The target is an HTH cro/C1-type domain-containing protein from Legionellales.

Target sequence: MEKVNLTKQFAYRLRDAMIAAGHNSQRSPSGVCIHKLAEMTGYSLQICRKYLRGEVIPDPVKLIEIASKLNVSPGWLLFGETHNDPGTSKEHITISKSLLHHIFTKAACLYNRELVEDDVSDFLMDLINDISLINATEEQSKKIIDLAISSVSHFRHSQRT

Starting binder: MSIIEEFKKRIEEFLKKIEDADEKSQKYVAKKLGKYFLKYGNFSEEEYSELKEYLKVFEEKLQ

This is the structural model for those sequences.
């Protein structure tokens, strides 16, 4: 594996972790606020920008500090593997209670079918995770939720064949 | 309207609903919605193959 790919993959995961921690920015090209990264770590804007561009990987002490502030494991941040394999759930999801309530309210139409309930749970977990990662207003997020659930329901129950 | 056309219409209708979100969020959601429909929907093998190719081309356009 080339060193450049590792630093770019780290940058992608760092951005994803910042979004999951609620540090998204509608004005930033990267989708995250570089100043919030600098503020939480005490590092310069210059070095934070290099991390987010995939130009350098922090040393282990800085990596642990960044991971701690973002509530993710350092191993995941650096390597991207779910070392939280089946049977562990160390990953954290940040989502407002209002959006979570909205998802559960709308999801009722997906149940009470002849379908496997694990599919519905998998879909809802995917949706919750993705809603927590997007940089959208609460109103936009509710529109995303409504469309995703109604469309999945529609395509699951369409009579064709 | 075919199920293929309904799929594409719902993707485009959604992009219109979030047109004022930032570019990264628009791309992220557009990519994920199609995958939700395809993964959790009920499609024939032919429909699945056609929609999978549509999403591949669609994602390349978002670059």

Nothing here is measured: the structures and all effects on binding are computational predictions.

## Trial 1

K17R/D20N/F43R is predicted to weaken binding severely. In the starting binder, Lys17 grazes target Lys143, Asp20 hydrogen-bonds to target Gln140, and Phe43 rests on target Phe155. The variant cannot be placed reliably, so its contacts are unknown. Trading an aromatic packing partner for a charge is a plausible cost, but the starting design remains the template whichever change is responsible.

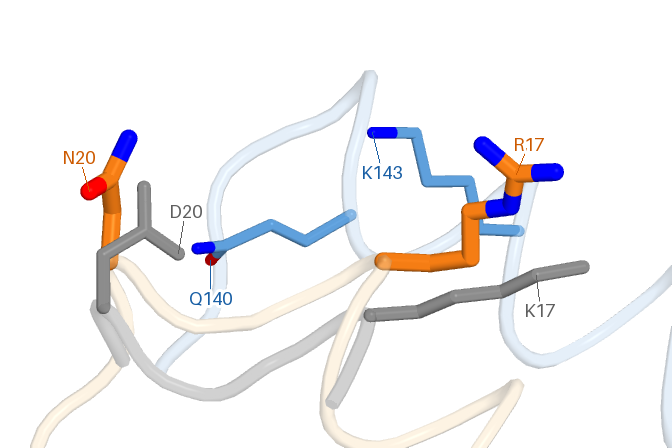
K17R and D20N near target Gln140 and Lys143, with the variant laid onto the earlier pose, old side chains gray, new ones orange and target residues blue. Only one of the repeated predictions is pictured each time, with dashes for its possible hydrogen bonds; the discussion ignores those that don't recur across predictions.

## Trial 2

With K17Y/L33F, predicted affinity increases. On the binder's first helix, Tyr17 packs against target Lys143 and Leu147, where the lysine made only a glancing contact. On the second helix, Leu33 sat on target Ala148, whereas Phe33 reaches target Leu127, Asp130, Ile131 and Ile144. Both rings probably help by covering more nonpolar surface, and the variant becomes the template.

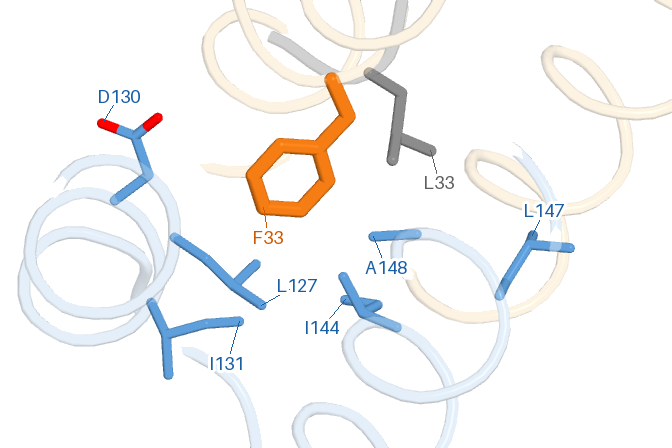
L33F with target Leu127, Asp130, Ile131, Ile144, Leu147 and Ala148.

## Trial 3

F14L/F37L makes the modelled interaction stronger. Binder Leu14 keeps target Ile144 and Leu147 but gives up Ala148, while binder Leu37 adds target Val152 to the Ser151 and Phe155 contacts of the old ring. The binder's Phe33 also shifts from target Leu127 and Ile144 toward Leu147. Smaller side chains may let the helices settle more comfortably, and both leucines are carried forward.

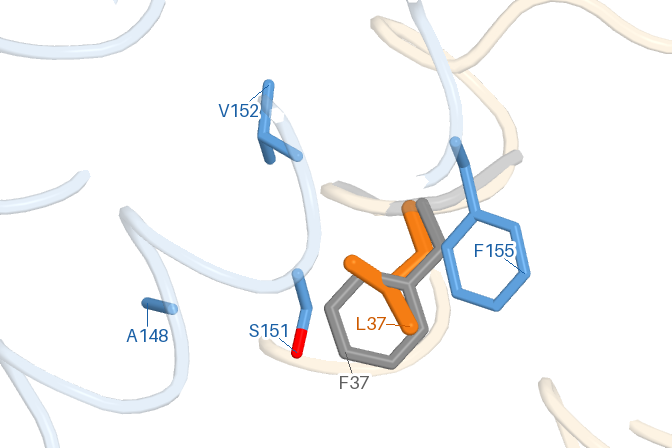
F37L with target Ala148, Ser151, Val152 and Phe155.

## Trial 4

I3N/E13Q leaves predicted affinity essentially unchanged. Binder Asn3 lies against target Phe155 as the isoleucine did, and binder Gln13 replaces the glutamate on target Leu147. These first-helix contacts seem to need neither a hydrophobic residue at 3 nor a charge at 13. The template stays as it is.

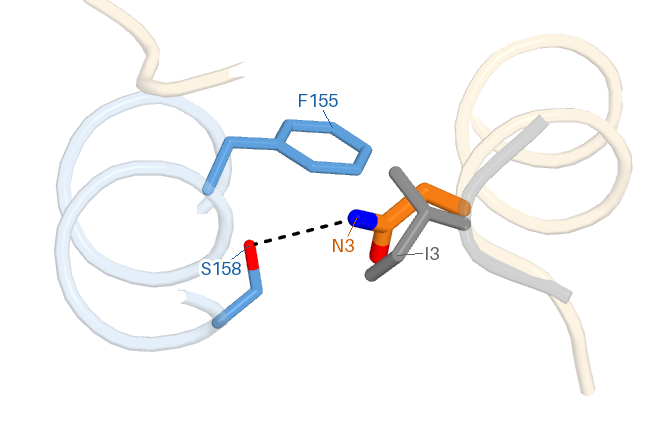
I3N beside target Phe155 and Ser158.

## Trial 5

S25A/K32R is computed to be unfavorable. Binder Ser25, on the second helix, hydrogen-bonds to the backbone of target Asn135, which alanine cannot do with its methyl group. Binder Asp22 loses its bond to Asn135 too. Arg32 adds a salt bridge to target Asp130, where the binder's lysine only packed, but this apparently does not make up for the loosened hold on the target's loop. Neither change is kept.

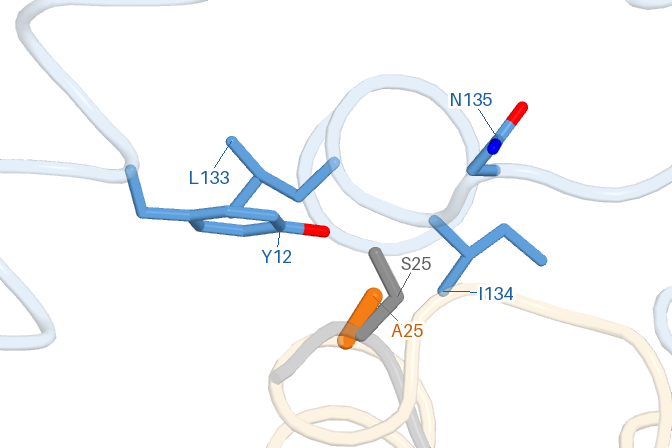
S25A near target Leu133, Ile134 and Asn135, with the old binder laid onto the new pose.

## Trial 6

Predicted affinity decreases with Y28F/Y40Q. Binder Tyr28 hydrogen-bonds to target Asp130 and packs on Leu133 and Ile134; without the hydroxyl, the ring only brushes Asp130. Binder Gln40 still reaches target Asp119, Val152 and Arg156, but loses the tyrosine's packing on Asp122 and Phe123 and its hydrogen bond to Asp126. Tyrosine probably suits this mixed acidic and nonpolar surface by offering both a ring and a donor. The template retains both tyrosines.

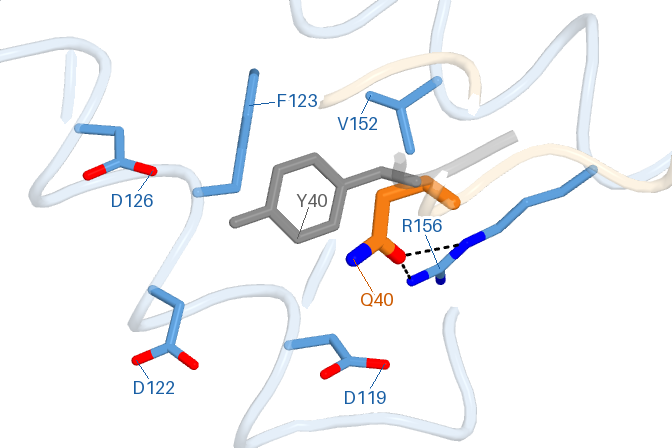
Y40Q among target Asp119, Asp122, Phe123, Asp126, Val152 and Arg156.

## Trial 7

Under I3L/F43A, the modelled interaction gets much weaker. Binder Leu3 only skims target Phe155 and Ser158, and Ala43, in the loop after the binder's second helix, makes no lasting contact. Neighboring binder Asn42 loses its backbone hydrogen bond to target Phe155 and its packing on Arg156. Since position 3 tolerated asparagine, removal of the Phe43 ring is the likelier cause. The variant is set aside.

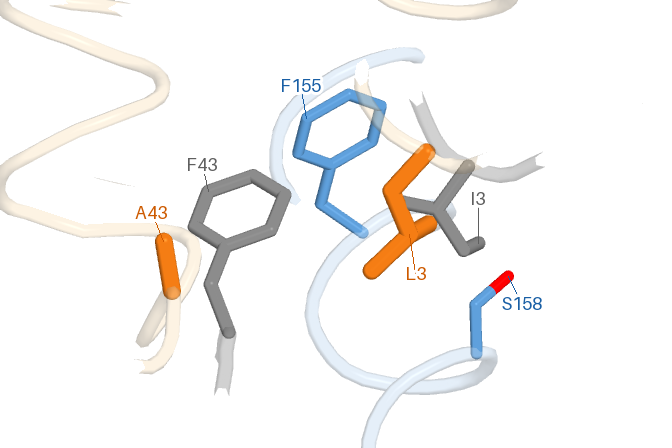
I3L and F43A beside target Phe155 and Ser158.

## Trial 8

K32T/F33Y/N42L brings a large drop in predicted affinity. Binder Thr32 scarcely reaches target Asp130, while binder Leu42 preserves the asparagine's contacts with target Phe155 and Arg156. Binder Tyr33 still packs on target Leu147 and Ala148, and gains hydrogen bonds to Ser151 and the Leu147 backbone. Burying its hydroxyl may cost more than those bonds return, although the contacts alone do not explain so large a loss. The template is unchanged.

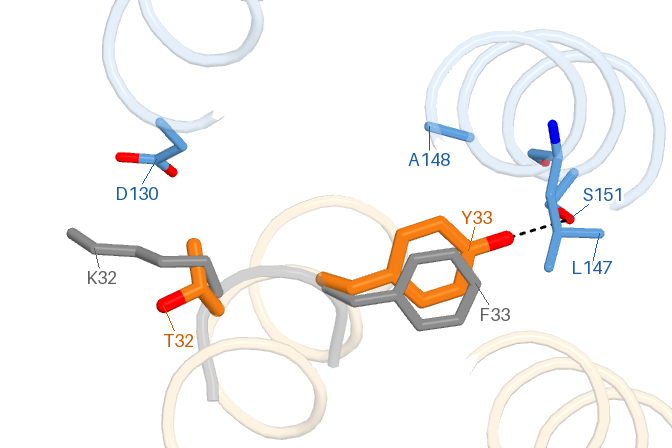
F33Y and K32T with target Asp130, Leu147, Ala148 and Ser151.

## Trial 9

I18V/D22S is predicted to weaken binding. The shorter Val18 on the binder's first helix retains little of the packing on target Ile144, and Ser22 in the following loop drops the aspartate's hydrogen bond to target Asn135. Binder Ser25 and Tyr28 also lose their bonds to target Asn135 and Asp130, respectively. This end of the interface appears to loosen, and both changes are discarded.

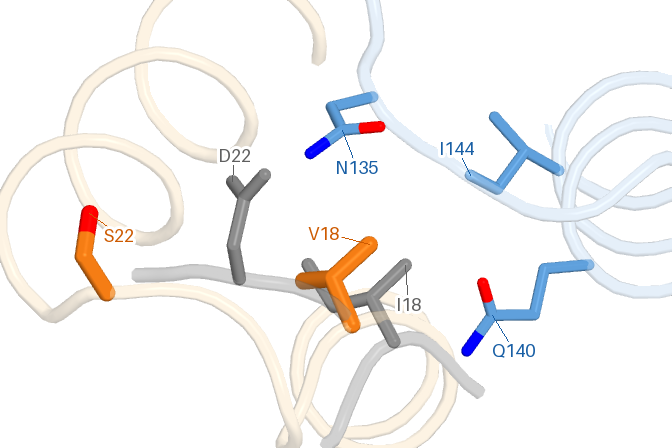
I18V and D22S near target Asn135, Gln140 and Ile144.

## Trial 10

L14V/I18V/A21K is computed to be favorable. Binder Val14 holds the leucine's contacts with target Ile144 and Leu147, Val18 again touches only lightly, and Lys21 packs along target Asn135, which alanine hardly reached. Binder Tyr17 gains packing on target Ile144, and both its backbone and binder Asp20 now hydrogen-bond to target Gln140, although binder Asp22 lets go of Asn135. The smaller valines may allow this reseating, so Val18 need not have caused the previous loss. All three changes enter the template.

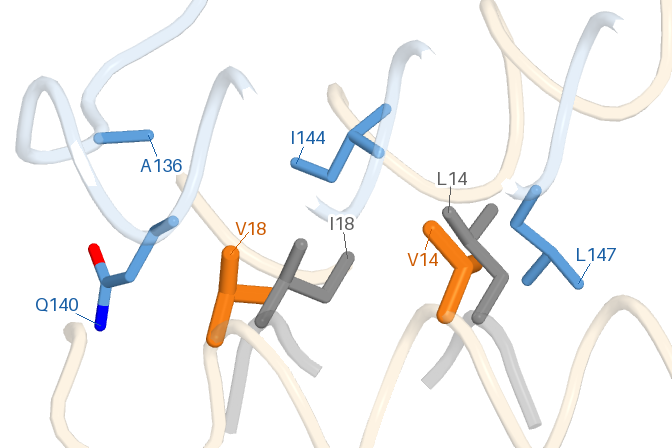
L14V and I18V with target Ala136, Gln140, Ile144 and Leu147.

## Trial 11

The modelled interaction gets weaker with S25A/F33L. Binder Ala25 forfeits the serine's hydrogen bond and packing with target Asn135, and binder Lys21 slips off that residue as well. Binder Leu33 keeps target Ala148 but no longer covers Leu147. Both losses agree with the earlier trials, which suggest a hydroxyl at 25 and phenylalanine at 33, and the template keeps those residues.

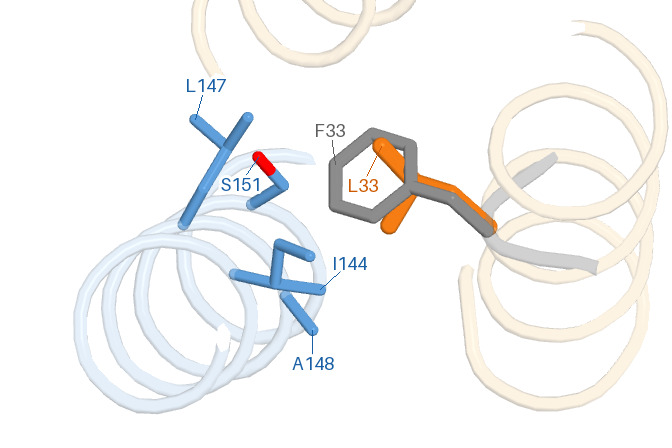
F33L with target Ile144, Leu147, Ala148 and Ser151.

## Trial 12

V14F/F33Y/E47Y is computed to be strongly unfavorable. Binder Phe14 contacts the same target Ile144 and Leu147 as valine, with more bulk to accommodate. Binder Tyr33 again bonds to target Ser151 and the Leu147 backbone, while Tyr47 on the binder's third helix abandons the glutamate's salt bridge to target Arg160. Crowding, a buried hydroxyl and the lost charge pair could each contribute. None of the changes is adopted.

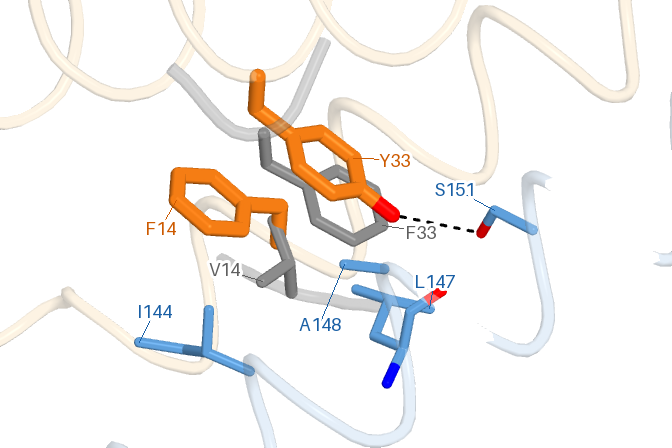
F33Y and V14F with target Ile144, Leu147, Ala148 and Ser151.

## Trial 13

E13D/K39Q has no appreciable effect on predicted binding. Binder Asp13 largely withdraws from target Leu147, and binder Gln39 gives up the lysine's salt bridge to target Asp126. Those contacts seem to contribute little, perhaps because water competes for them, and the template stands.

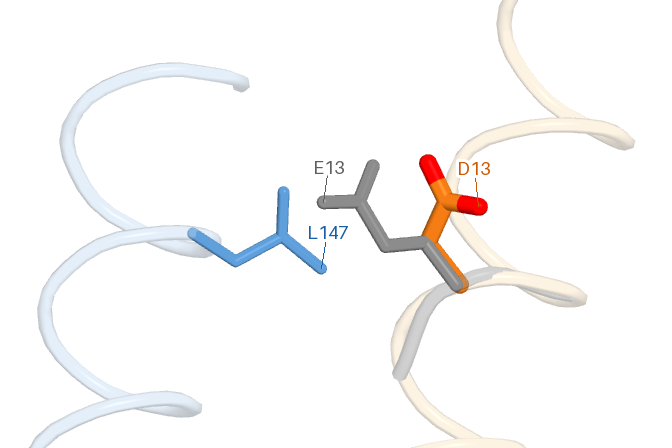
E13D beside target Leu147.

## Trial 14

For Y17F/D20A/Y36E, predicted affinity decreases sharply. Binder Phe17 reproduces the tyrosine's contacts, but Ala20 loses the hydrogen bond to target Gln140. Binder Tyr36, on the second helix, packs among target Phe123, Asp126, Leu127, Ala148 and Val152. Glutamate keeps only the Asp126 contact and brings its negative charge close to target Asp130. Lost packing and repulsion probably account for much of the drop, and the variant is not carried forward.

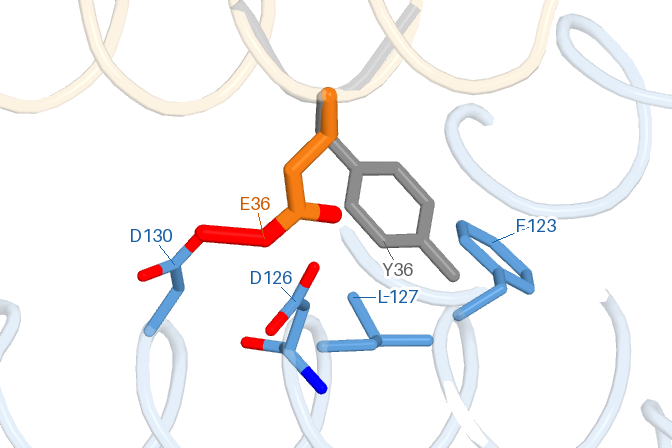
Y36E with target Phe123, Asp126, Leu127 and Asp130, with the old binder laid onto the new pose.

## Trial 15

V18I/Y36E/E47Q is predicted to weaken binding. Binder Ile18 packs on target Gln140, which valine only grazed, while neutral Gln47 loses the salt bridge to target Arg160. Binder Glu36 finds a hydrogen bond to the backbone of target Leu127, yet again sheds most of the ring's packing and sits near target Asp130. An acid looks poorly suited here, and the template is retained.

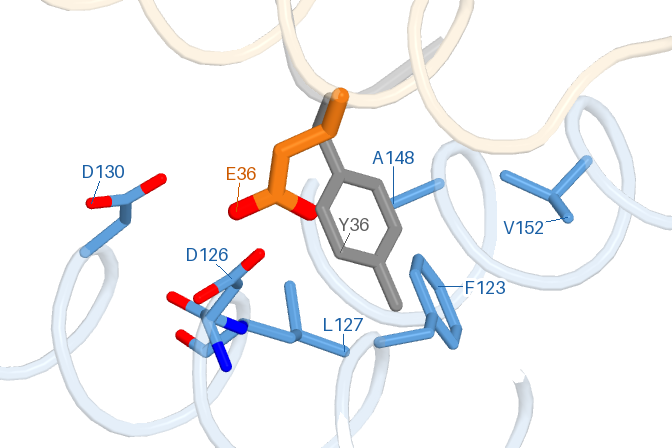
Y36E with target Phe123, Asp126, Leu127, Asp130, Ala148 and Val152.

## Trial 16

F7K/L37K makes the modelled interaction far weaker. In the template, binder Phe7 and Leu37 both lie against target Phe155, and Leu37 also packs on target Ser151. No reliable binding arrangement emerges for the variant. Putting charges into this nonpolar cluster plausibly disrupts the interface, and perhaps the binder's own core, so neither lysine is kept.

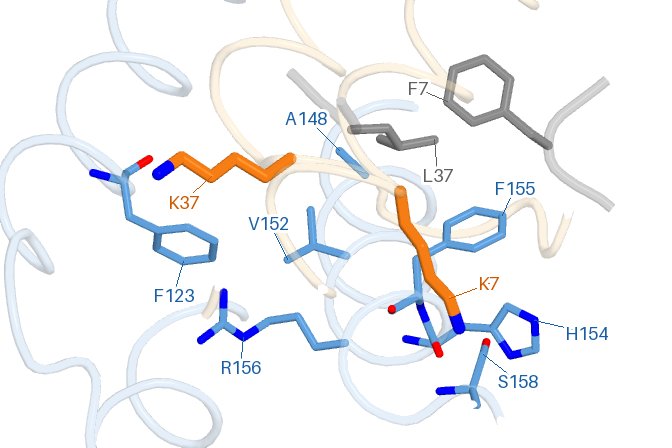
L37K and F7K near target Val152, His154, Phe155 and Arg156, with the variant laid onto the earlier pose.

## What the target favors

The best design is the template from trial 10, which carries F14V/K17Y/I18V/A21K/L33F/F37L relative to the start. Its predicted binding is much stronger, and its interface is modelled with confidence.

Final binder: MSIIEEFKKRIEEVLKYVEDKDEKSQKYVAKKFGKYLLKYGNFSEEEYSELKEYLKVFEEKLQ

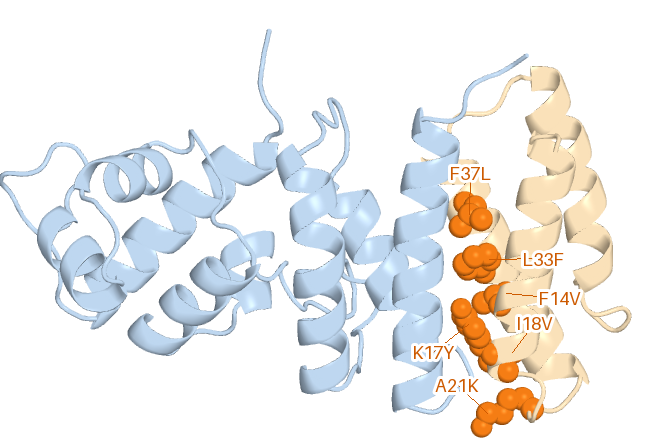
The final complex, with the target pale blue, the binder pale orange and side chains that differ from the start as orange spheres.

Because changes always came in groups, preferences at individual positions are inferences. The predictions favor nonpolar cover along the target helix running from Ile144 to Phe155. Binder Phe7, Leu37 and Phe43 surround target Phe155, with binder Glu6 and Arg10, never varied, hydrogen-bonding to nearby target His154 and Ser151. Around target Ile144, Leu147 and Ala148, the favored pattern is aromatic rings at binder positions 17 and 33, with compact aliphatic residues at 14 and 18.

On the target helix bearing Phe123, Asp126 and Leu133, the predictions favor the binder's tyrosines at 28, 36 and 40. Toward the ends of the interface, they favor binder Asp20 at target Gln140, binder Lys21 and Ser25 at target Asn135, and binder Glu47 opposite target Arg160. Binder positions 3, 13 and 39 appear more forgiving.

They argue against positive charges at binder positions 7, 37 and 43, an acid at 36, alanine at 25 or 43, and tyrosine at 33, whose extra hydrogen bonds never came with better predicted binding.